Shaping a nanobody against a STAS domain

The target was a STAS domain-containing protein from Verrucomicrobiota, possibly one domain of a longer chain.

Target sequence: MKHKLENNQLSIFVEEDLLSTNVQEIRAHLEAAFSELKANAHVIVDITKCKIIDSQGLNLLIGLYKESTKKSASFKVIGCSPANLRLFSIFKLKERFGITE

Starting nanobody: QVQLQESGGGLVQAGGSLRLSCAASGSILSIYQTDWDRQAPGKQRELVATIFSDGLIGYADSVKGRFTISRDNAKNTVYLQMNSLKPEDTAVYYCNALALIRGGHRDRYWGQGTQVTVSS

A model of the two together, with the target as the first chain:
Amino acid sequence: MKHKLENNQLSIFVEEDLLSTNVQEIRAHLEAAFSELKANAHVIVDITKCKIIDSQGLNLLIGLYKESTKKSASFKVIGCSPANLRLFSIFKLKERFGITE
Amino acid sequence: QVQLQESGGGLVQAGGSLRLSCAASGSILSIYQTDWDRQAPGKQRELVATIFSDGLIGYADSVKGRFTISRDNAKNTVYLQMNSLKPEDTAVYYCNALALIRGGHRDRYWGQGTQVTVSS
């Protein structure tokens, strides 16, 4: 997992599946980056390389959304596969994740 | 290799109930998620219900309150209890599972489908 913070935009590049085996490490890695966000920041999570999201991976994404909202930052998930979109739809997350058709 | 076998489909009158089963077999290390999808003639396949290995459950709005997904880990079987059936529930129902198999590979496996027909 990589991230880049420039011009009040935090870009997160997920390079692996989001699973119970790695979500705690990913959350810990991003904590400092989130603490540096200013008001009206933009958080973009790119999951293009992420094939599989289990329930803990889904909770990680929801947690990032909540932290972004707490900081008054916008939040968007990009690079969603059809399987990801089905999952987000059934849990009513498409709007929160900034996903438009 | 993983095989999923659906059963329990059939013809039922509106208002009736059916229970679908999805039995998984093969060289499975773990199952992360099992879904029931359905496809009516001339329509796109839609996700109906999902259950994760930790028990998190999701339902499509069209079936919420009428369908219940559950799992029996001892039998490697996932069930879909369908109550208060409507003609619009008529479809082929597919189970599918996201599983880890030998070698660390993760993939999604699909069953052959079982027909559910709800008559008015």
């Amino acid at each position: 997992m990589k991230h880049k913070l420039e011009n009040n935009q935090l870009s997160i590049f997920v390079e692996e599946d989001l699973l119970s085996t790695n979500v705690q490490e990913i959350r810990a890695h991003l904590e400092a980056a989130f603490s540096e966000l200013k008001a009206n920041a933009h958080v973009i999570v790119d999951i293009t390389k992420c094939k599989i999201i289990d329930s803990q991976g889904l909770n990680l994404l929801i947690g990032l959304y909540k932290e972004s909202t707490k900081k008054s930052a916008s939040f968007k998930v990009i690079g969603c596969s059809p399987a990801n979109l089905r999952l987000f739809s059934i849990f009513k997350l498409k709007e929160r994740f900034g996903i438009t058709e | 290799q993983v095989q999923l076998q659906e059963s329990g489909g059939g013809l039922v009158q509106a208002g009736g109930s059916l229970r679908l089963s999805c039995a998984a077999s093969g060289s499975i290390l773990s199952i992360y998620q099992t879904d029931w999808d359905r496809q009516a003639p001339g329509k796109q396949r839609e996700l109906v219900a999902t259950i994760f290995s930790d028990g998190l459950i999701g339902y499509a709005d069209s079936v919420k309150g009428r369908f219940t997904i559950s799992r029996d880990n001892a039998k490697n079987t996932v069930y879909l209890q369908m109550n208060s059936l409507k003609p619009e529930d008529t479809a082929v129902y597919y189970c599918n599972a996201l599983a880890l198999i030998r070698g660390g590979h993760r993939d999604r496996y699909w069953g052959q489908g079982t027909q559910v027909t709800v008559s008015s």

Numbering runs sequentially along each chain, without an antibody scheme. All structures and binding outcomes here were computed, and none was measured.

In the starting design, the binder's CDR2 residues T50, F52 and L56 lay across a helical patch formed by target S55, L87, I90 and F91, while binder D54 hydrogen-bonded to target S55. From the framework, L47 rested on target R86 and I90, and D37 and D61 formed salt bridges with target R86 and K92, respectively. In CDR3, L98 and R106 met target I52, with R106 also pairing with target D17.

A script chose the substitutions, all in the binder. Each variant was built on and compared with the best design so far, called the reference.

1. Y59F in CDR2 and N96S in CDR3 together left the ranking essentially unchanged. Either aromatic ring only grazed target I90, and serine gave up the asparagine's faint contact with target R86. Neither side chain seemed to contribute much, and the start remained the reference.

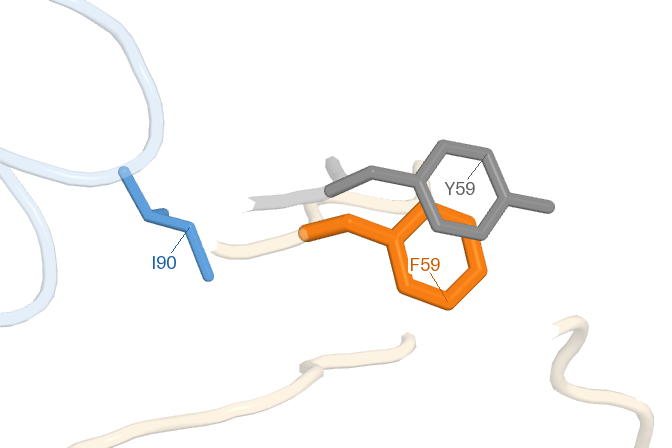
Y59F beside target I90, with the old side chain in gray, the new one in orange and target residues in blue. In every panel, a dashed line is a polar contact in that particular model; only those that persist from model to model count as bonds in the text.

2. The CDR2 pair F52S and L56W ranked lower. Tryptophan reached farther than leucine, adding target L58 and N59, but serine kept none of the phenylalanine's contacts with target D54, S55, L87 and F91. Uncovering that partly hydrophobic patch may have outweighed the gain, though the two effects could not be separated.

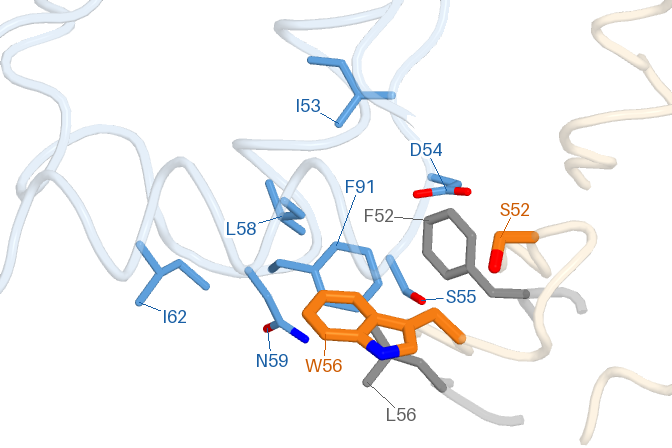
F52S and L56W with target D54, S55, L58, N59 and F91.

3. F52V alone was predicted to improve binding. Valine packed only against target D54, while the binder's own D54 moved closer, adding a hydrogen bond to the backbone of target S55 but also approaching the target's aspartate. Removing the bulky ring may have let CDR2 settle differently, although the contacts did not fully explain the gain. This variant became the reference.

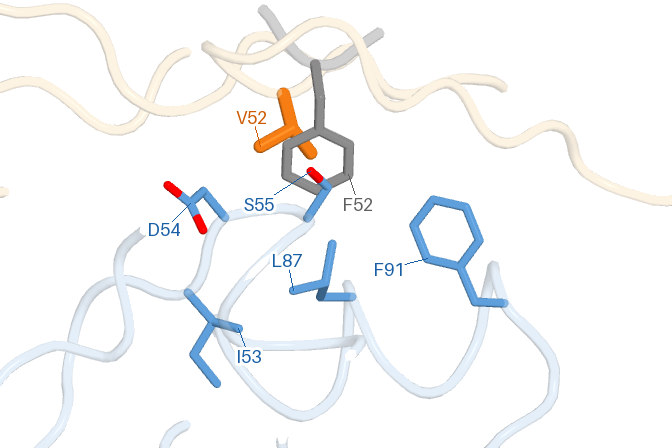
F52V with target D54, S55, L87 and F91.

4. Predicted affinity decreased with S53R in CDR2. Serine had made no lasting contact, and arginine merely brushed target L19. The long, charged side chain found no partner in this setting, which may have accounted for the cost.

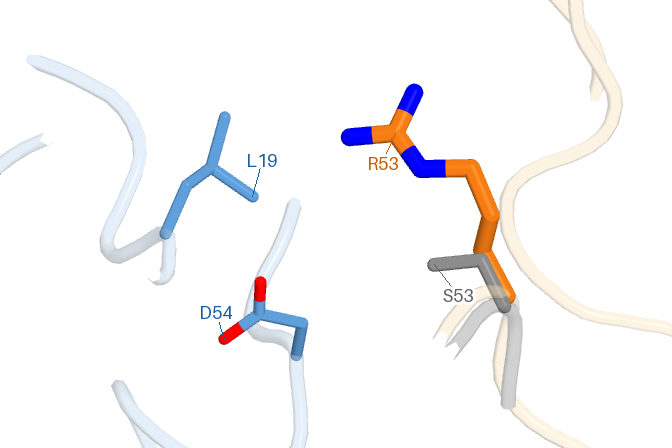
S53R near target L19 and D54.

5. Combining Y32V in CDR1 with D54T in CDR2 was predicted to impair binding. Valine kept the contact with target I52 and added target D54. Threonine removed the close approach of two negative charges, but lost the aspartate's hydrogen bonds to target S55 and only skimmed S55 and Q56. Despite new contacts from binder V52 and S53, the pair was not kept, and either substitution could have been responsible.

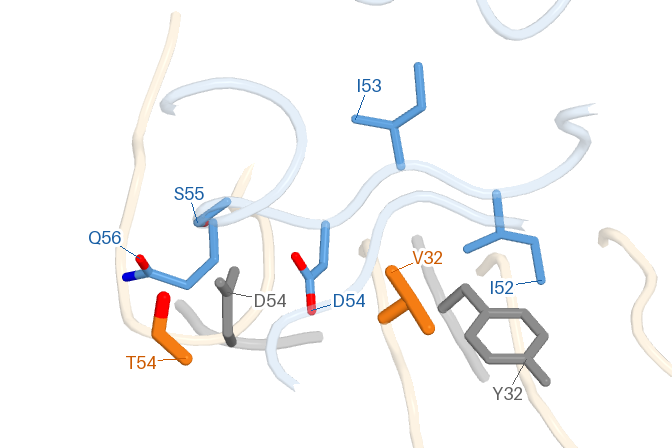
Y32V and D54T with target I52, D54, S55 and Q56.

6. The CDR3 variant L98R ranked far lower. Leucine had packed against target I52, whereas arginine hydrogen-bonded to the backbone of target K51. Binder D54 also lost much of its contact with target D54 and S55. A polar bond appeared to be a poor replacement for hydrophobic packing here.

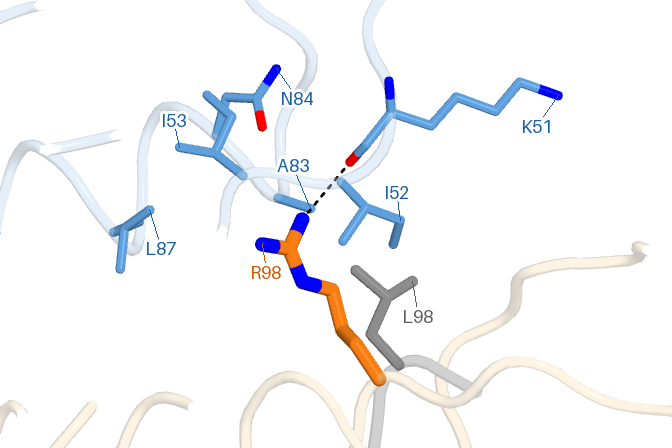
L98R with target K51, I52 and I53.

7. R108Q, also in CDR3, made no appreciable difference to predicted affinity. Glutamine rested on target A83 and removed a positive charge from beside target R86, but binder N96 lost its hydrogen bond to R86. These effects may have cancelled, and the reference stayed.

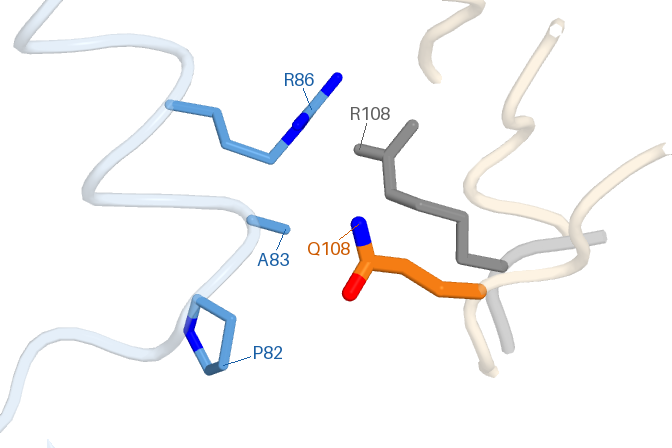
R108Q near target A83 and R86.

8. With D54G, predicted affinity increased sharply. Glycine barely met target S55, giving up the aspartate's hydrogen bonds along with its repulsion from target D54. Binder V52 now packed on S55 and bonded to it through its backbone, and binder Y32 reached target L19. Threonine had also removed the charge, in a pair that ranked lower, so glycine's small size and backbone freedom may have mattered too. This became the reference.

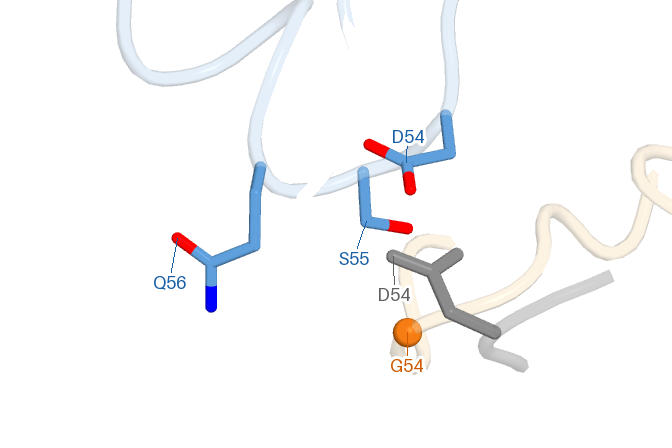
D54G with target D54, S55 and Q56.

9. G58W in CDR2 was inferior by the score. Where glycine had only grazed target I90 and F91, tryptophan packed on both and hydrogen-bonded to the I90 backbone. However, binder L47 lost target R86, T50 lost F91, and D61 lost its salt bridge to K92. The large ring seemed to displace its neighbours from the target.

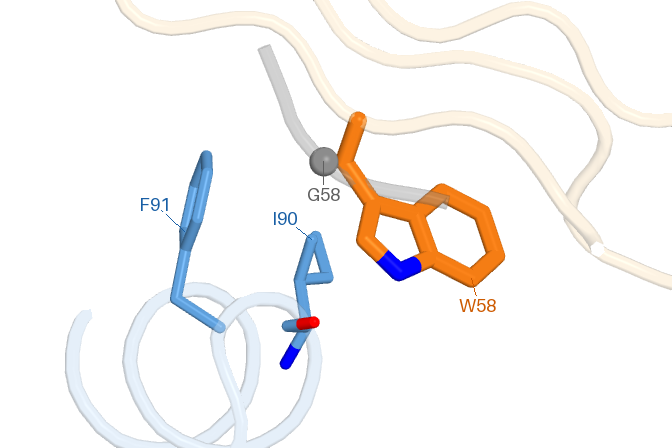
G58W against target I90 and F91.

10. Two CDR2 substitutions, G55Y and G58L, were together predicted to bind much more weakly. Leucine packed on target I90 and F91, but tyrosine lost the backbone hydrogen bond that glycine had made to target S55. Binder L47, V52 and L56 each lost a contact as well. Crowding was a plausible cause, though neither substitution was tested alone.

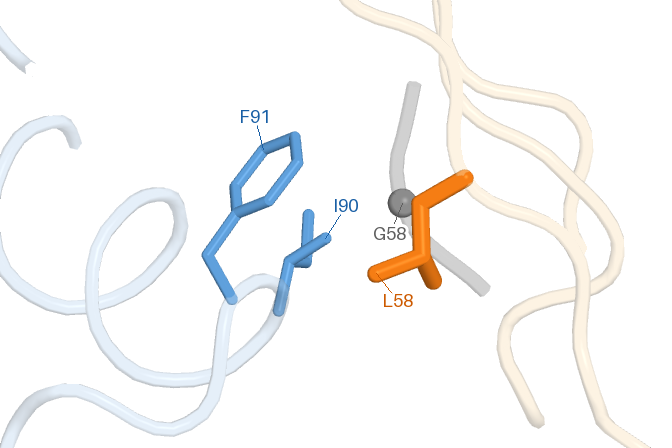
G58L against target I90 and F91.

11. G58I by itself ranked lower. Isoleucine also packed on target I90 and F91, while binder L47 lost target R86, T50 lost F91, and V52 no longer packed on S55. All three bulky replacements at position 58 had gained local contact at the expense of contacts elsewhere, suggesting that glycine let this face sit close.

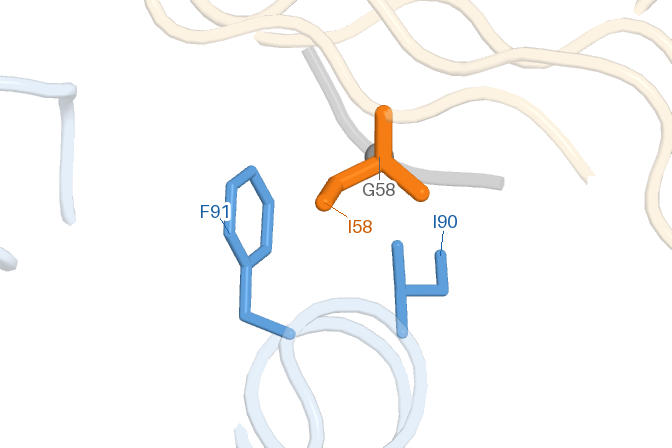
G58I against target I90 and F91.

12. V52L with S53R was predicted to bind more tightly. Leucine packed on target S55, L87 and F91, adding L87 to valine's reach while leaving target D54. Arginine kept the serine's backbone bonds to target S55 and formed a salt bridge with target D54. It had found no such partner in variant 4, when the binder still carried its own aspartate next door. The credit could not be divided, and both substitutions entered the reference.

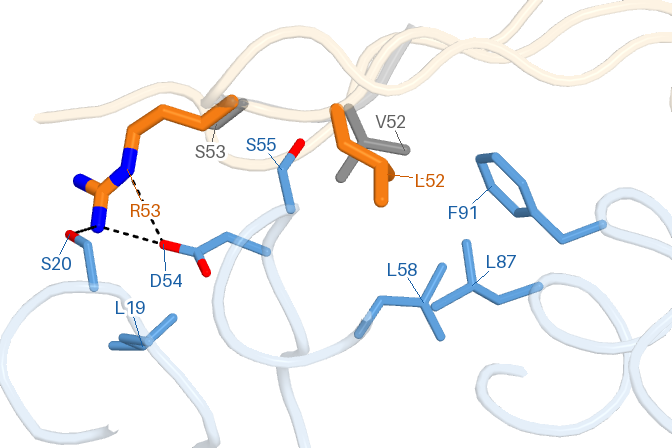
V52L and S53R with target D54, S55, L58, L87 and F91.

13. L52Q caused a large drop in predicted affinity. Glutamine only touched the surface that leucine had packed against, and binder R53, G55 and L56 each lost a backbone hydrogen bond to target S55. Because the two side chains are similar in size, this suggested that leucine's hydrophobic character helped hold the whole loop in place.

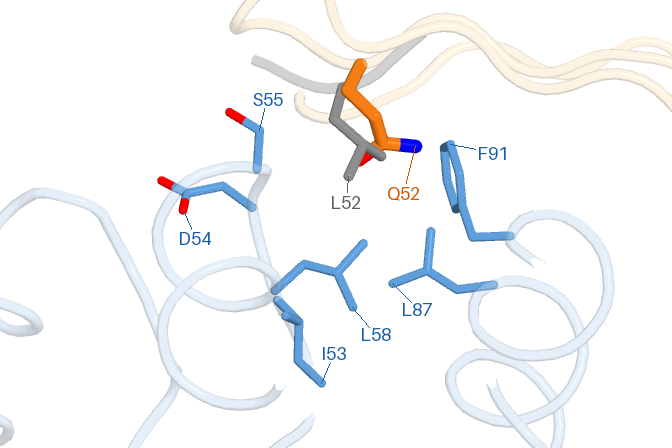
L52Q with target I53, S55, L87 and F91.

14. L52S together with R53H ranked far lower. Serine kept only a faint contact with target S55, and histidine made no steady contact, losing the salt bridge to target D54. The backbone bonds from binder G55 and L56 to S55 also disappeared. The loop appeared to have lost both its hydrophobic and its charged anchor.

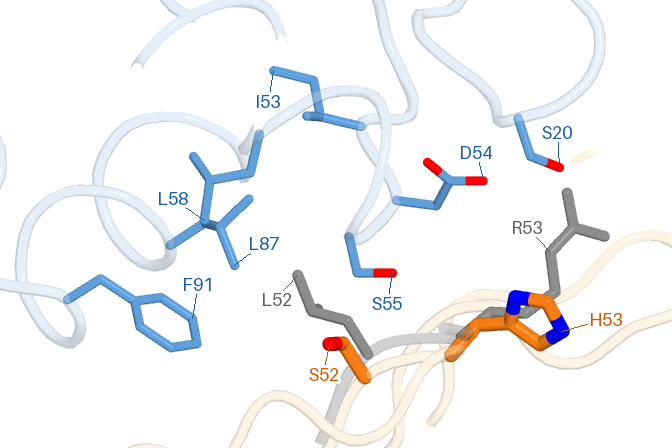
L52S and R53H with target D54, S55, L87 and F91.

15. D35Q in CDR1 and Y59V in CDR2 ranked about level with the reference, which was retained. Glutamine replaced a salt bridge to target R86 with a hydrogen bond, perhaps tolerated because binder D37 still supplied a negative charge. Valine preserved tyrosine's bond to target K92, which came from the backbone and needed no ring.

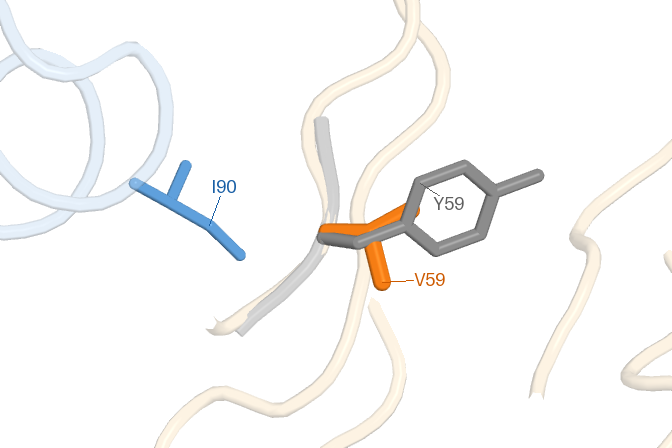
Y59V near target I90.

16. L52T in CDR2 plus R106I in CDR3 was predicted to impair binding severely. Threonine packed on target S55 but no longer on L87 or F91, and binder R53 and G55 lost their backbone bonds to S55. Isoleucine kept the contact with target I52 but lost arginine's salt bridge to D17 and its bond to the K51 backbone. Losses in either loop could have explained the result.

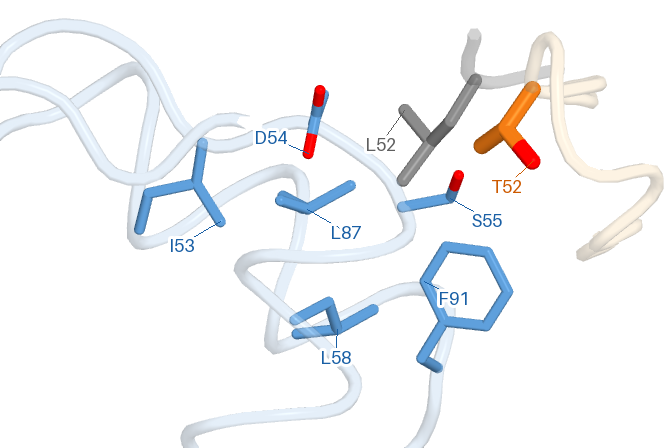
L52T with target S55, L58, L87 and F91.

The best design overall was variant 12, which ranked far higher than the start and had a confidently predicted interface. It differed by three adjacent substitutions: F52L (by way of valine), S53R and D54G.

Final nanobody: QVQLQESGGGLVQAGGSLRLSCAASGSILSIYQTDWDRQAPGKQRELVATILRGGLIGYADSVKGRFTISRDNAKNTVYLQMNSLKPEDTAVYYCNALALIRGGHRDRYWGQGTQVTVSS

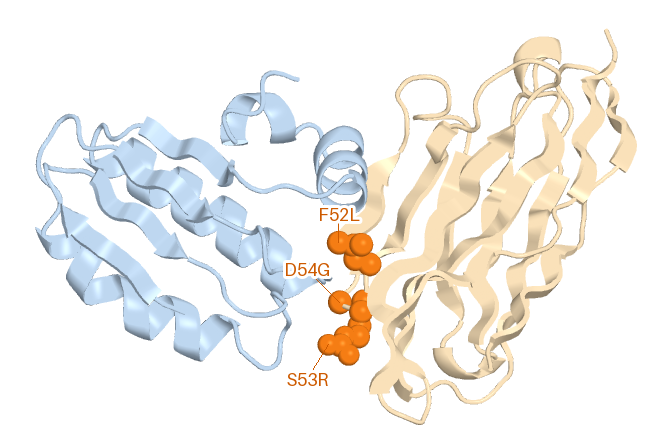
The final complex, with the target in pale blue, the binder in pale orange and the side chains that differ from the start as orange spheres.

For this target, the predictions favored a CDR2 loop seated closely on target S55, with backbone hydrogen bonds from binder positions 53, 55 and 56. Position 52 did best with a medium-sized aliphatic side chain, finally leucine against target L87 and F91, and every variant with a polar residue there ranked lower. Glycine was preferred at 54. Arginine at 53 paired with target D54 in the presence of L52 and G54, but was unfavorable in the earlier loop.

Around that loop, the favored design covered target I90 and F91 with binder L47, T50 and L56, and target I52 with binder Y32, L98 and R106. Its charges complemented the target's: binder D35 and D37 faced R86, D61 faced K92, and R106 faced D17. Binder positions 35, 59, 96 and 108 tolerated the changes tried. The predictions argued against an acid beside target D54, arginine in place of binder L98, and bulk at binder 58, with G55 probably best left alone too. Added contacts were a poor trade when they cost the close fit of the rest of the interface.